Residue replacements in a nanobody designed against an Enterobacter photo-lyase-related protein

The target is a deoxyribodipyrimidine photo-lyase-related protein from Enterobacter.

Target sequence: MTELRLILGDQLNPHHSWFDACNPNVIYVMLELRAETAYVLHHAQKVIAIFAAMRAFASALKEKGHRVRYVRLSDGSNRGALEDNLNALVAHYGADRVIWQEPDEWRLDTQLQAWANAASVETACVSSEHFFTHP

Starting nanobody, numbered sequentially along the chain: QVQLQESGGGLVQAGGSLRLSCAASGSISNIYHMTWYRQAPGKQREWVATMKRDGRISYASSVEGRFTLSRDNAKNTVYLQMNSLKPEDTAVYYCNLEDLYDDYWGQGTQVTVSS

Predicted structure:
Amino acid sequence: MTELRLILGDQLNPHHSWFDACNPNVIYVMLELRAETAYVLHHAQKVIAIFAAMRAFASALKEKGHRVRYVRLSDGSNRGALEDNLNALVAHYGADRVIWQEPDEWRLDTQLQAWANAASVETACVSSEHFFTHP
Amino acid sequence: QVQLQESGGGLVQAGGSLRLSCAASGSISNIYHMTWYRQAPGKQREWVATMKRDGRISYASSVEGRFTLSRDNAKNTVYLQMNSLKPEDTAVYYCNLEDLYDDYWGQGTQVTVSS
């Protein structure tokens, strides 16, 4: 069984329960998308900082032994849209299941739910654990 | 940049053995994950086994105890020793190597297990 787990740019929490143990059946997916660069509310500096943080997080997960598929904005394999990238990765890995953490943003939540309704694989949404803040 | 070539597939009777090889065109010492997948006709691709950069190995429950994953860094080659083969092991076997940003796939090698 192969499971893809999508990590969004505002979900870079190394203490999330997902990362407690390595699982060879799980591939974490991180995508740099053009929609992040096109939003009126985003500055270039903010977008660059978000992508830099995502890349550092992916590297840290890989150093701990987690499997991570990171798709950079400039990669030829980047299909541009969230849905197109997810569909391509599901086919590429033969994934049985795709999971994401609850998005903070309504539009992204709507987008993922719509994708899930059309998906040929099992999907699930789990807690982002943003409120589990015990130092 | 890394190209992979699988070999060692073929036709074998149930209970037999095969050793698959995945030869890389460059060094594999910096590869984070070395994985074998298999795909039978009309089925989704199935994970078989993964070796991490530090040498830790995990197997699918369907093959554990029968298959052994290993590597030879000097030859830039990953091996899958398959013992006690069953007809349900019939598939095209794919090698996958993952570095920091890229993953590399071979074109596959056919394994056919007759009863």

All structures and outcomes described here are computed predictions, and none has been tested by experiment.

Variant 1 takes the starting nanobody as its template and makes two CDR3 replacements, L to Y at position 100 and Y to D at position 101. L100 rests on target S59 and Y101 on target Y70 and R72, with backbone hydrogen bonds to target K62 and R69, respectively. The pair is expected to reduce affinity. No reliable binding arrangement emerges, so the cause is uncertain, although aspartate offers much less packing surface than tyrosine.

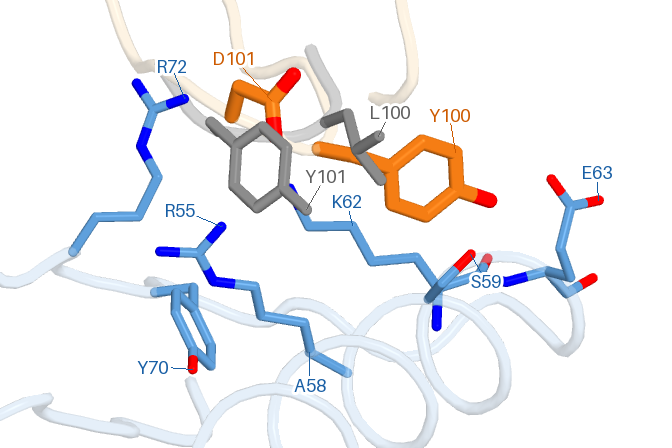
Positions 100 (L to Y) and 101 (Y to D) are overlaid on the template pose near target S59, K62, Y70 and R72, with old side chains gray, new ones orange and target residues blue. Dashes in these pictures mark polar contacts in a single prediction; the text follows the consensus of the predictions, so the two can differ.

Variant 2 combines S to G at position 58, D to E at position 102 and D to Y at position 103. S58 grazes target P24, D102 forms a salt bridge with target R72, and D103 hydrogen-bonds to target H92 and Y93. Reduced affinity is expected. The nanobody cannot be placed with confidence, and the three effects cannot be separated.

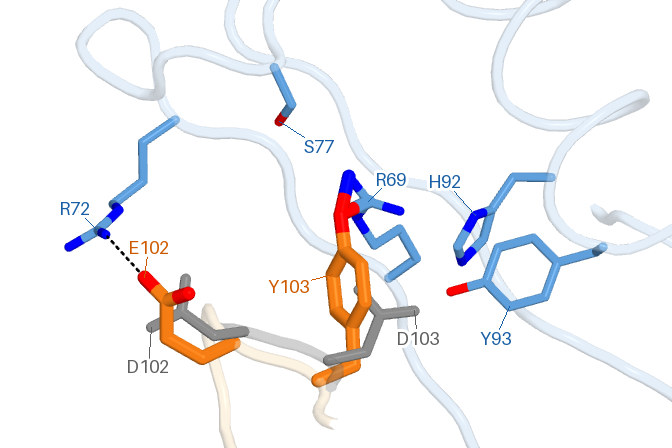
Positions 102 (D to E) and 103 (D to Y) are shown with target R69, R72, H92 and Y93.

Variant 3 changes only Y to I at position 101, where the ring lies against target Y70 and R72. This replacement is expected to reduce affinity, and the pose is uncertain. A short, branched side chain probably matches these aromatic and guanidinium groups less well than a flat ring does.

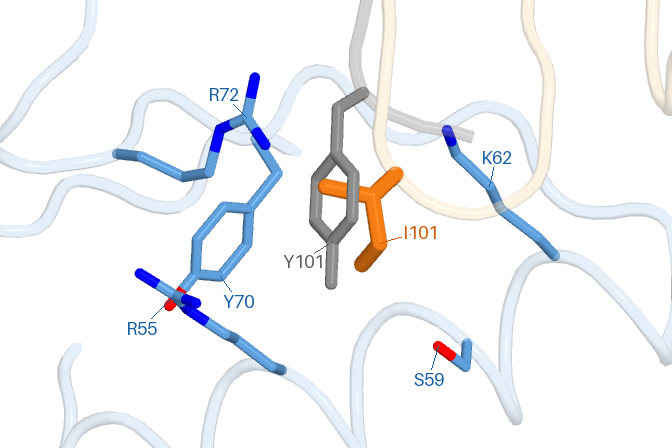
Y to I at position 101 is shown with target R55, Y70 and R72.

Variant 4 pairs L to Q at position 100 with Y to K at position 101, replacing the side chains that meet target S59, Y70 and R72. Affinity is expected to stay about the same, and the template is retained. Q100 keeps the backbone bond to target K62, while K101 only brushes target K62, Y70 and R72. Elsewhere, binder D103 gains a salt bridge with target R69 and binder Q44 meets target G94, which may offset the lost packing.

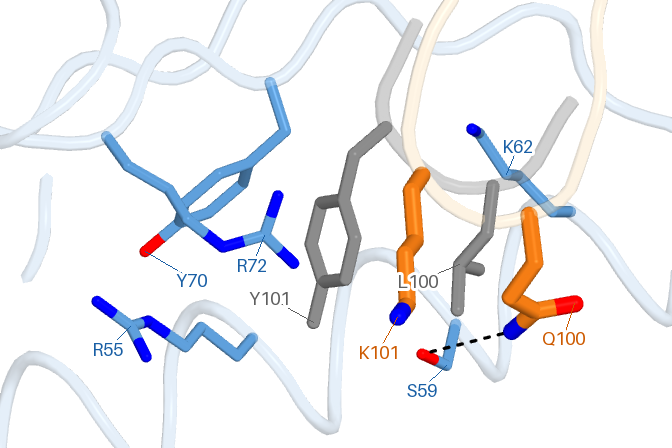
Positions 100 (L to Q) and 101 (Y to K) appear with target S59, K62, Y70 and R72.

Variant 5 makes the single replacement Y to W at position 101, again at the contact with target Y70 and R72. It is expected to enhance affinity and becomes the template. W101 lies against target R55 as well as Y70 and R72, and binder D103 gains a salt bridge with target R69. The larger indole plausibly covers more of this patch, where arginine and tyrosine both offer flat surfaces to an aromatic ring.

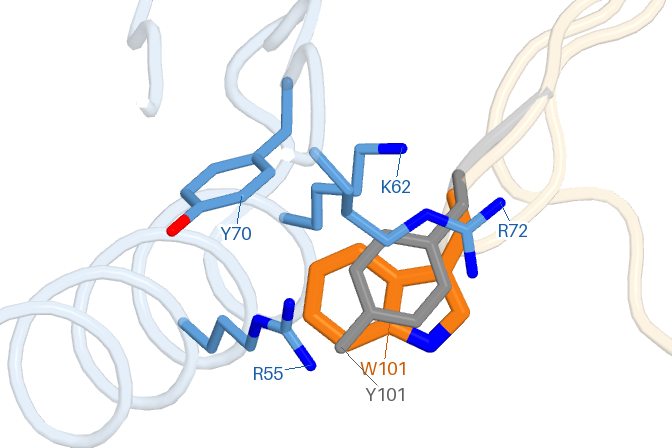
Y to W at position 101 is shown with target R55, K62, Y70 and R72.

Variant 6 introduces K to R at position 52 in CDR2 and D to N at position 102. K52 contacts target G65, while D102 pairs with target R72 but also sits near the like charge of target D75. Together they are expected to enhance affinity greatly, and both enter the template. N102 hydrogen-bonds to target R72, and R52 lightly touches target C22, K64 and G65. Binder Q44 gains contacts with target G94 and the A95 backbone, and binder D103 packs against target R69. The neutral amide may relieve repulsion while keeping a polar contact, but neither replacement is isolated here.

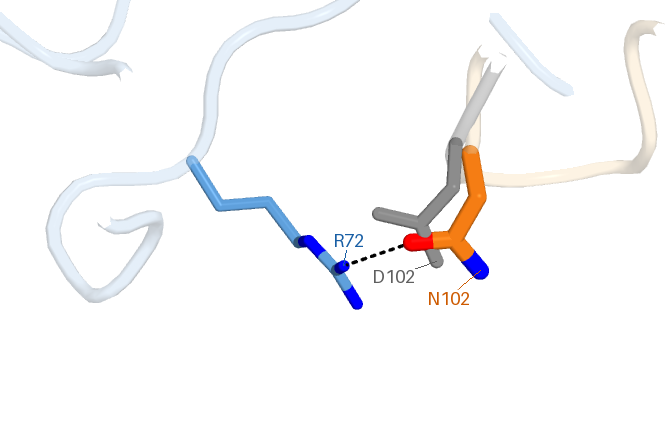
D to N at position 102 is shown with target R72.

Variant 7 carries Y to K at position 32 and T to E at position 35, both in CDR1, with T to S at position 50 in CDR2. Y32 lies against target K62 and E63 and hydrogen-bonds to the latter, T35 grazes target R67, and T50 rests on target P24. The set is expected to reduce affinity sharply. With no dependable pose, contacts cannot explain the loss.

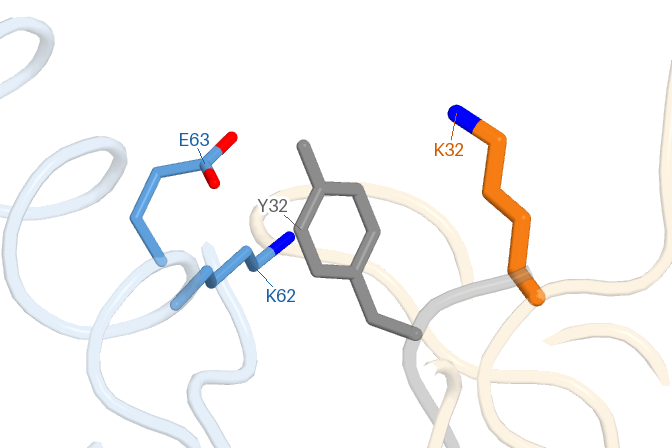
Y to K at position 32 is overlaid on the template pose beside target K62 and E63.

Variant 8 combines N to G at position 30, M to A at position 34 and L to Q at position 100. The two CDR1 residues make no lasting target contact, whereas L100 touches target S59 and has a backbone bond to target K62. This combination is expected to enhance affinity, and all three replacements join the template. Q100 retains only the backbone bond, and G30 and A34 stay off the target. Binder R52 now hydrogen-bonds to the target K64 backbone and rests on G65, and binder E98 packs against target R67. Binder Y32 loses its packing with target E63, and binder Q44 leaves target G94 and A95. The benefit may be indirect, through a small resettling of the loops.

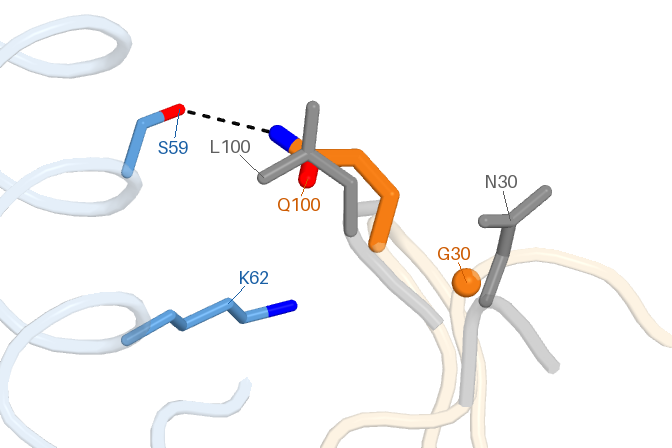
Positions 30 (N to G) and 100 (L to Q) appear with target S59 and K62.

Variant 9 changes H to Y at position 33, R to G at position 52 and W to Y at position 101. H33 lies along target G65, H66 and R67, R52 bonds to the target K64 backbone, and W101 covers target R55, Y70 and R72. A large reduction in affinity is expected. Y33 preserves the histidine's contacts and adds target P24, but G52 makes no stable contact and Y101 merely brushes target K62. Binder W47 loses target P24, and binder D103 loses target H92. The contacts surrendered probably outweigh those gained.

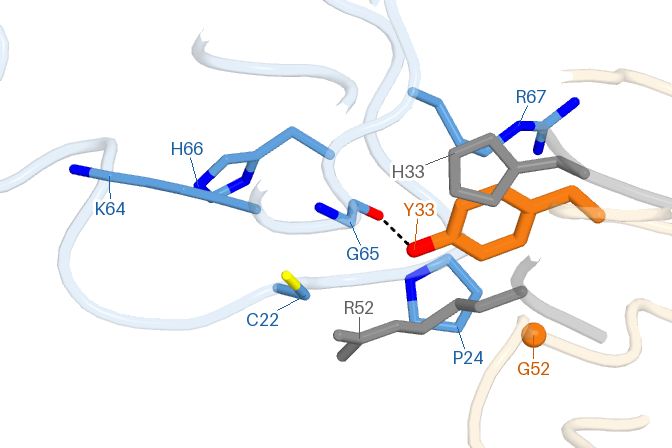
Positions 33 (H to Y) and 52 (R to G) are shown with target P24, K64, G65, H66 and R67.

Variant 10 isolates Y to K at position 32, where tyrosine rests on target K62 and hydrogen-bonds to target E63. It is expected to reduce affinity greatly, and no trustworthy pose results. Lysine could in principle pair with the glutamate, but it lacks the ring and would bring positive charge near target K62. This replacement alone could account for the outcome of variant 7.

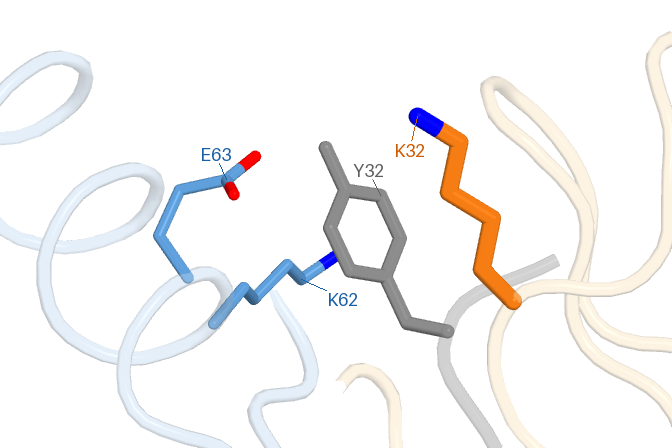
Y to K at position 32 is superimposed on the template pose with target K62 and E63.

Variant 11 pairs R to K at position 52 with Q to R at position 100. R52 engages the target K64 backbone and G65, and Q100 has a backbone bond to target K62. The pair is expected to reduce affinity substantially. K52 touches target C22 and G65 without the hydrogen bond, R100 keeps its backbone bond, and binder W105 loses its bond to the target H92 backbone. Lost hydrogen bonds, added positive charge near target K62, or both may be responsible.

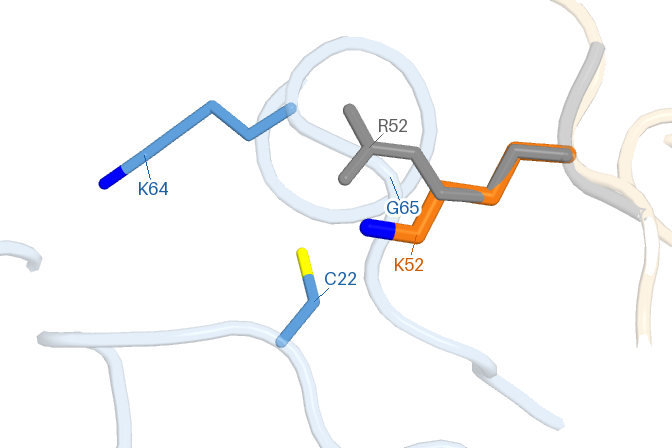
R to K at position 52 is shown with target C22, K64 and G65.

Variant 12 changes only R to Y at position 52, the hydrogen-bond partner of the target K64 backbone. Affinity is expected to be reduced. Y52 lies against target C22 and G65 but forms no such bond, suggesting that ring packing does not make up for the arginine's polar contact.

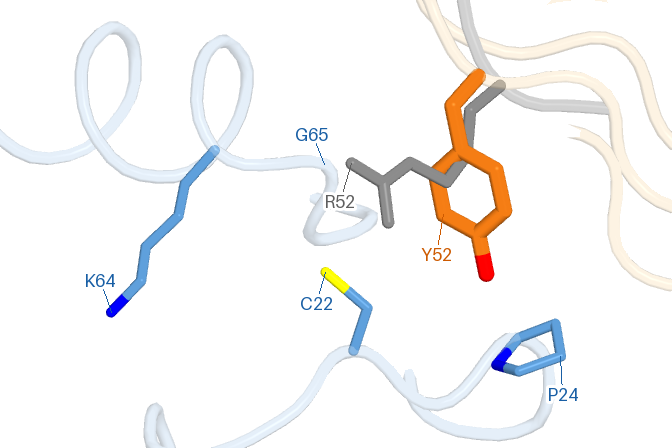
R to Y at position 52 appears with target C22, P24, K64 and G65.

Variant 13 combines R to F at position 52, beside target K64 and G65, with S to V at position 58, which grazes target P24. These replacements are expected to reduce affinity strongly. Both new side chains pack against target P24, and F52 also meets target C22 and G65. Extra nonpolar contact again seems a poor exchange for the backbone bond, although the valine's share is unknown.

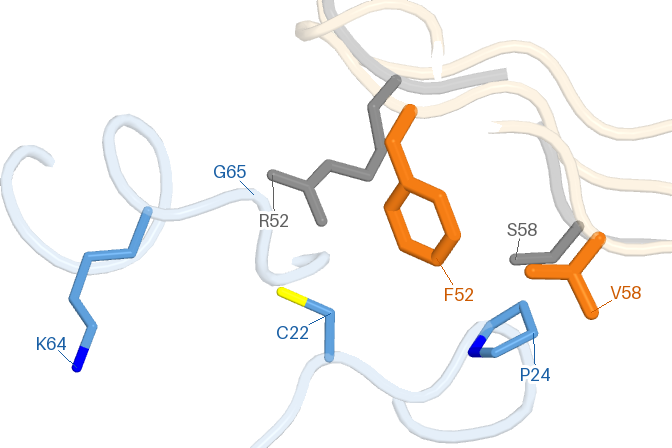
Positions 52 (R to F) and 58 (S to V) are shown with target C22, P24, K64 and G65.

Variant 14 makes the replacement Y to D at position 32, where the phenol group engages target K62 and E63. It is expected to reduce affinity greatly. D32 forms a salt bridge with target K62, but binder E98 loses its packing against target R67 and binder W105 its bond to the target H92 backbone. Since both charges fare poorly here, the adjacent lysine and glutamate probably prefer a neutral ring that can rest on one and bond to the other.

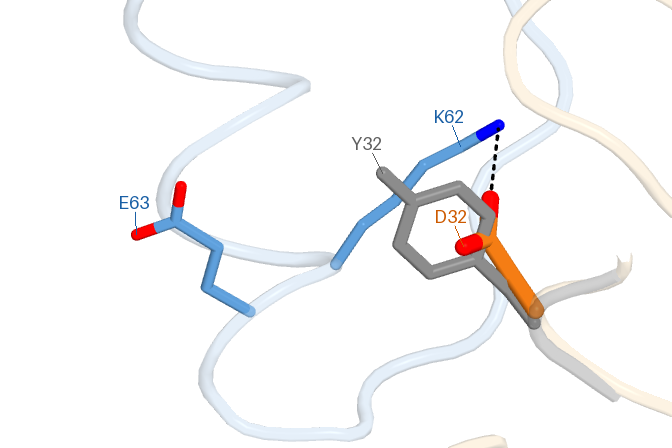
Y to D at position 32 is shown with target K62 and E63.

Variant 15 changes D to S at position 103, where aspartate packs against and hydrogen-bonds to target H92 and Y93. The expected effect is reduced affinity. S103 bonds to target Y93 and touches target R69 but no longer engages H92, and binder H33, R52 and E98 also lose contacts. Serine is probably too short to span both partners, and it gives up a negative charge near target R69.

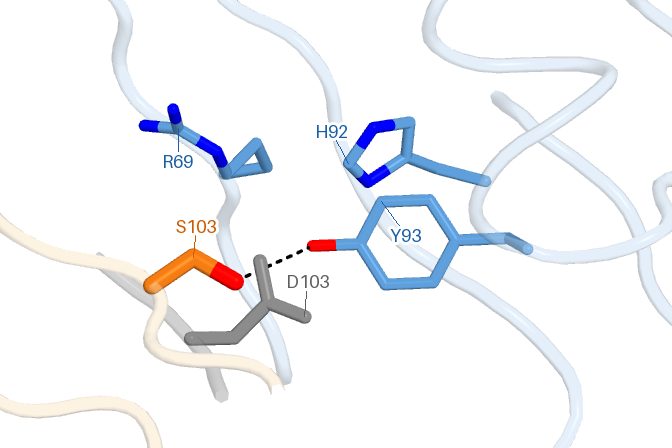
D to S at position 103 appears with target R69, H92 and Y93.

Variant 16 carries Y to H at position 32, T to V at position 35 and E to D at position 98. Y32 engages target K62 and E63, T35 brushes target R67, and E98 forms a salt bridge with that same arginine. The set is expected to reduce affinity sharply. The nanobody shifts on the target, and none of the new residues holds a steady contact. The shorter side chains at positions 32 and 98 may fail to reach their partners despite their similar chemistry.

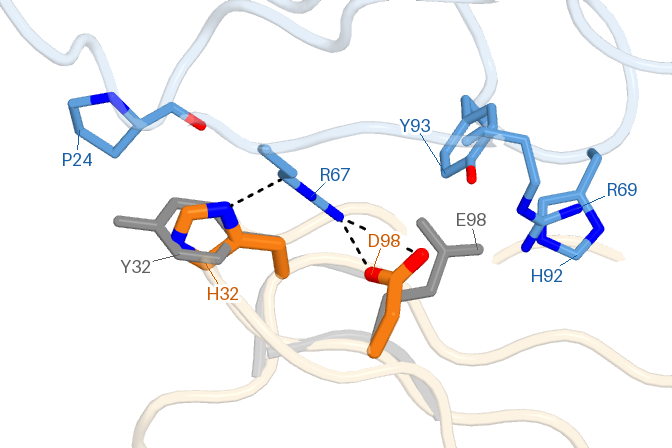
Positions 32 (Y to H) and 98 (E to D) are shown with the template laid onto the variant's pose, alongside target P24, R67, R69, H92 and Y93.

Variant 17 pairs Q to V at position 100 with W to A at position 101. Q100 has a backbone bond to target K62, and W101 covers target R55, Y70 and R72. Greatly reduced affinity is expected. V100 keeps the bond and touches target S59, while A101 only skims target K62 and R72. Binder R45, S58 and N96 gain contacts, but binder R52 loses its hold on target K64 and G65. Removal of the indole is a plausible cause, though it is not isolated.

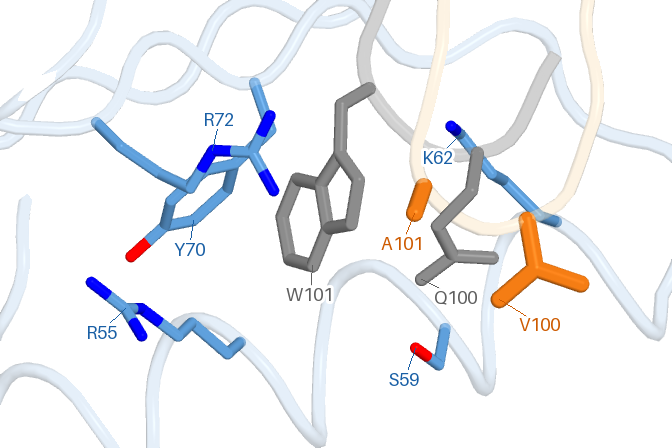
Positions 100 (Q to V) and 101 (W to A) appear with target R55, S59, K62, Y70 and R72.

Variant 18 changes R to N at position 52, at the contact with the target K64 backbone and G65. It is expected to reduce affinity. N52 makes no persistent target contact, so the amide, although able to donate a hydrogen bond, probably lacks the reach.

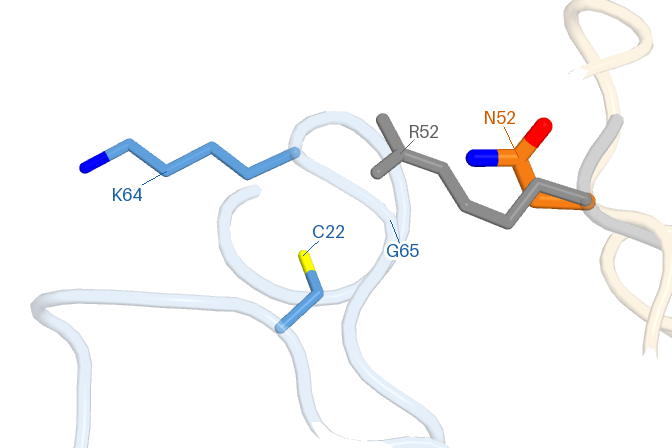
R to N at position 52 is shown with target C22, K64 and G65.

The best design overall is variant 8, which has a confidently modelled interface and is expected to have far higher affinity than the starting nanobody. It carries N to G at position 30, M to A at position 34, K to R at position 52, L to Q at position 100, Y to W at position 101 and D to N at position 102.

Final sequence: QVQLQESGGGLVQAGGSLRLSCAASGSISGIYHATWYRQAPGKQREWVATMRRDGRISYASSVEGRFTLSRDNAKNTVYLQMNSLKPEDTAVYYCNLEDQWNDYWGQGTQVTVSS

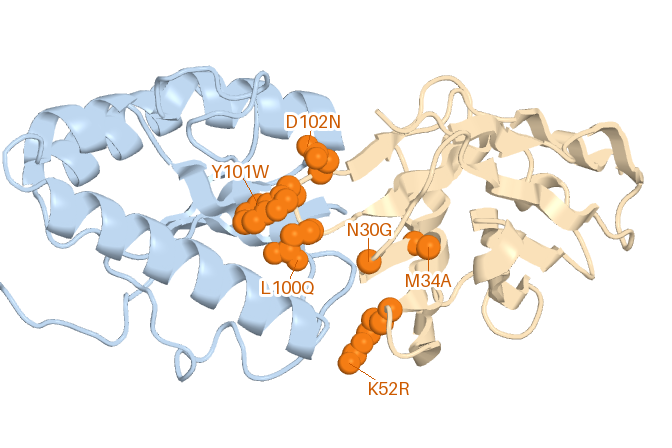
The whole final complex is shown with the target pale blue, the binder pale orange and side chains that differ from the start as orange spheres.

Against this target, the predictions favor a large aromatic side chain at binder position 101, where tryptophan covers target R55, Y70 and R72. They favor tyrosine at position 32 beside target K62 and E63, arginine at position 52 as a long hydrogen-bond donor to the target K64 backbone, and aspartate at position 103 to span target H92 and Y93. Each of these preferences is supported by a single replacement. Neutral amides at positions 100 and 102, and glutamate at position 98 opposite target R67, also appear favorable, but that evidence comes only from combined replacements.

The modelled interface further draws on binder H33 along target G65 to R67, a salt bridge from binder R53 to target E63, and backbone bonds from positions 99 and 100 to target K62. The binder's framework contributes too, with Y37 meeting target R67, W47 meeting target P24 and N25, and W105 meeting target H92 and Y93. The predictions disfavor a charge of either sign at position 32, rings or short side chains at position 52, small or branched aliphatic residues at position 101, and serine at position 103. A new salt bridge or extra packing does not ensure higher predicted affinity when it costs an existing, well-matched contact.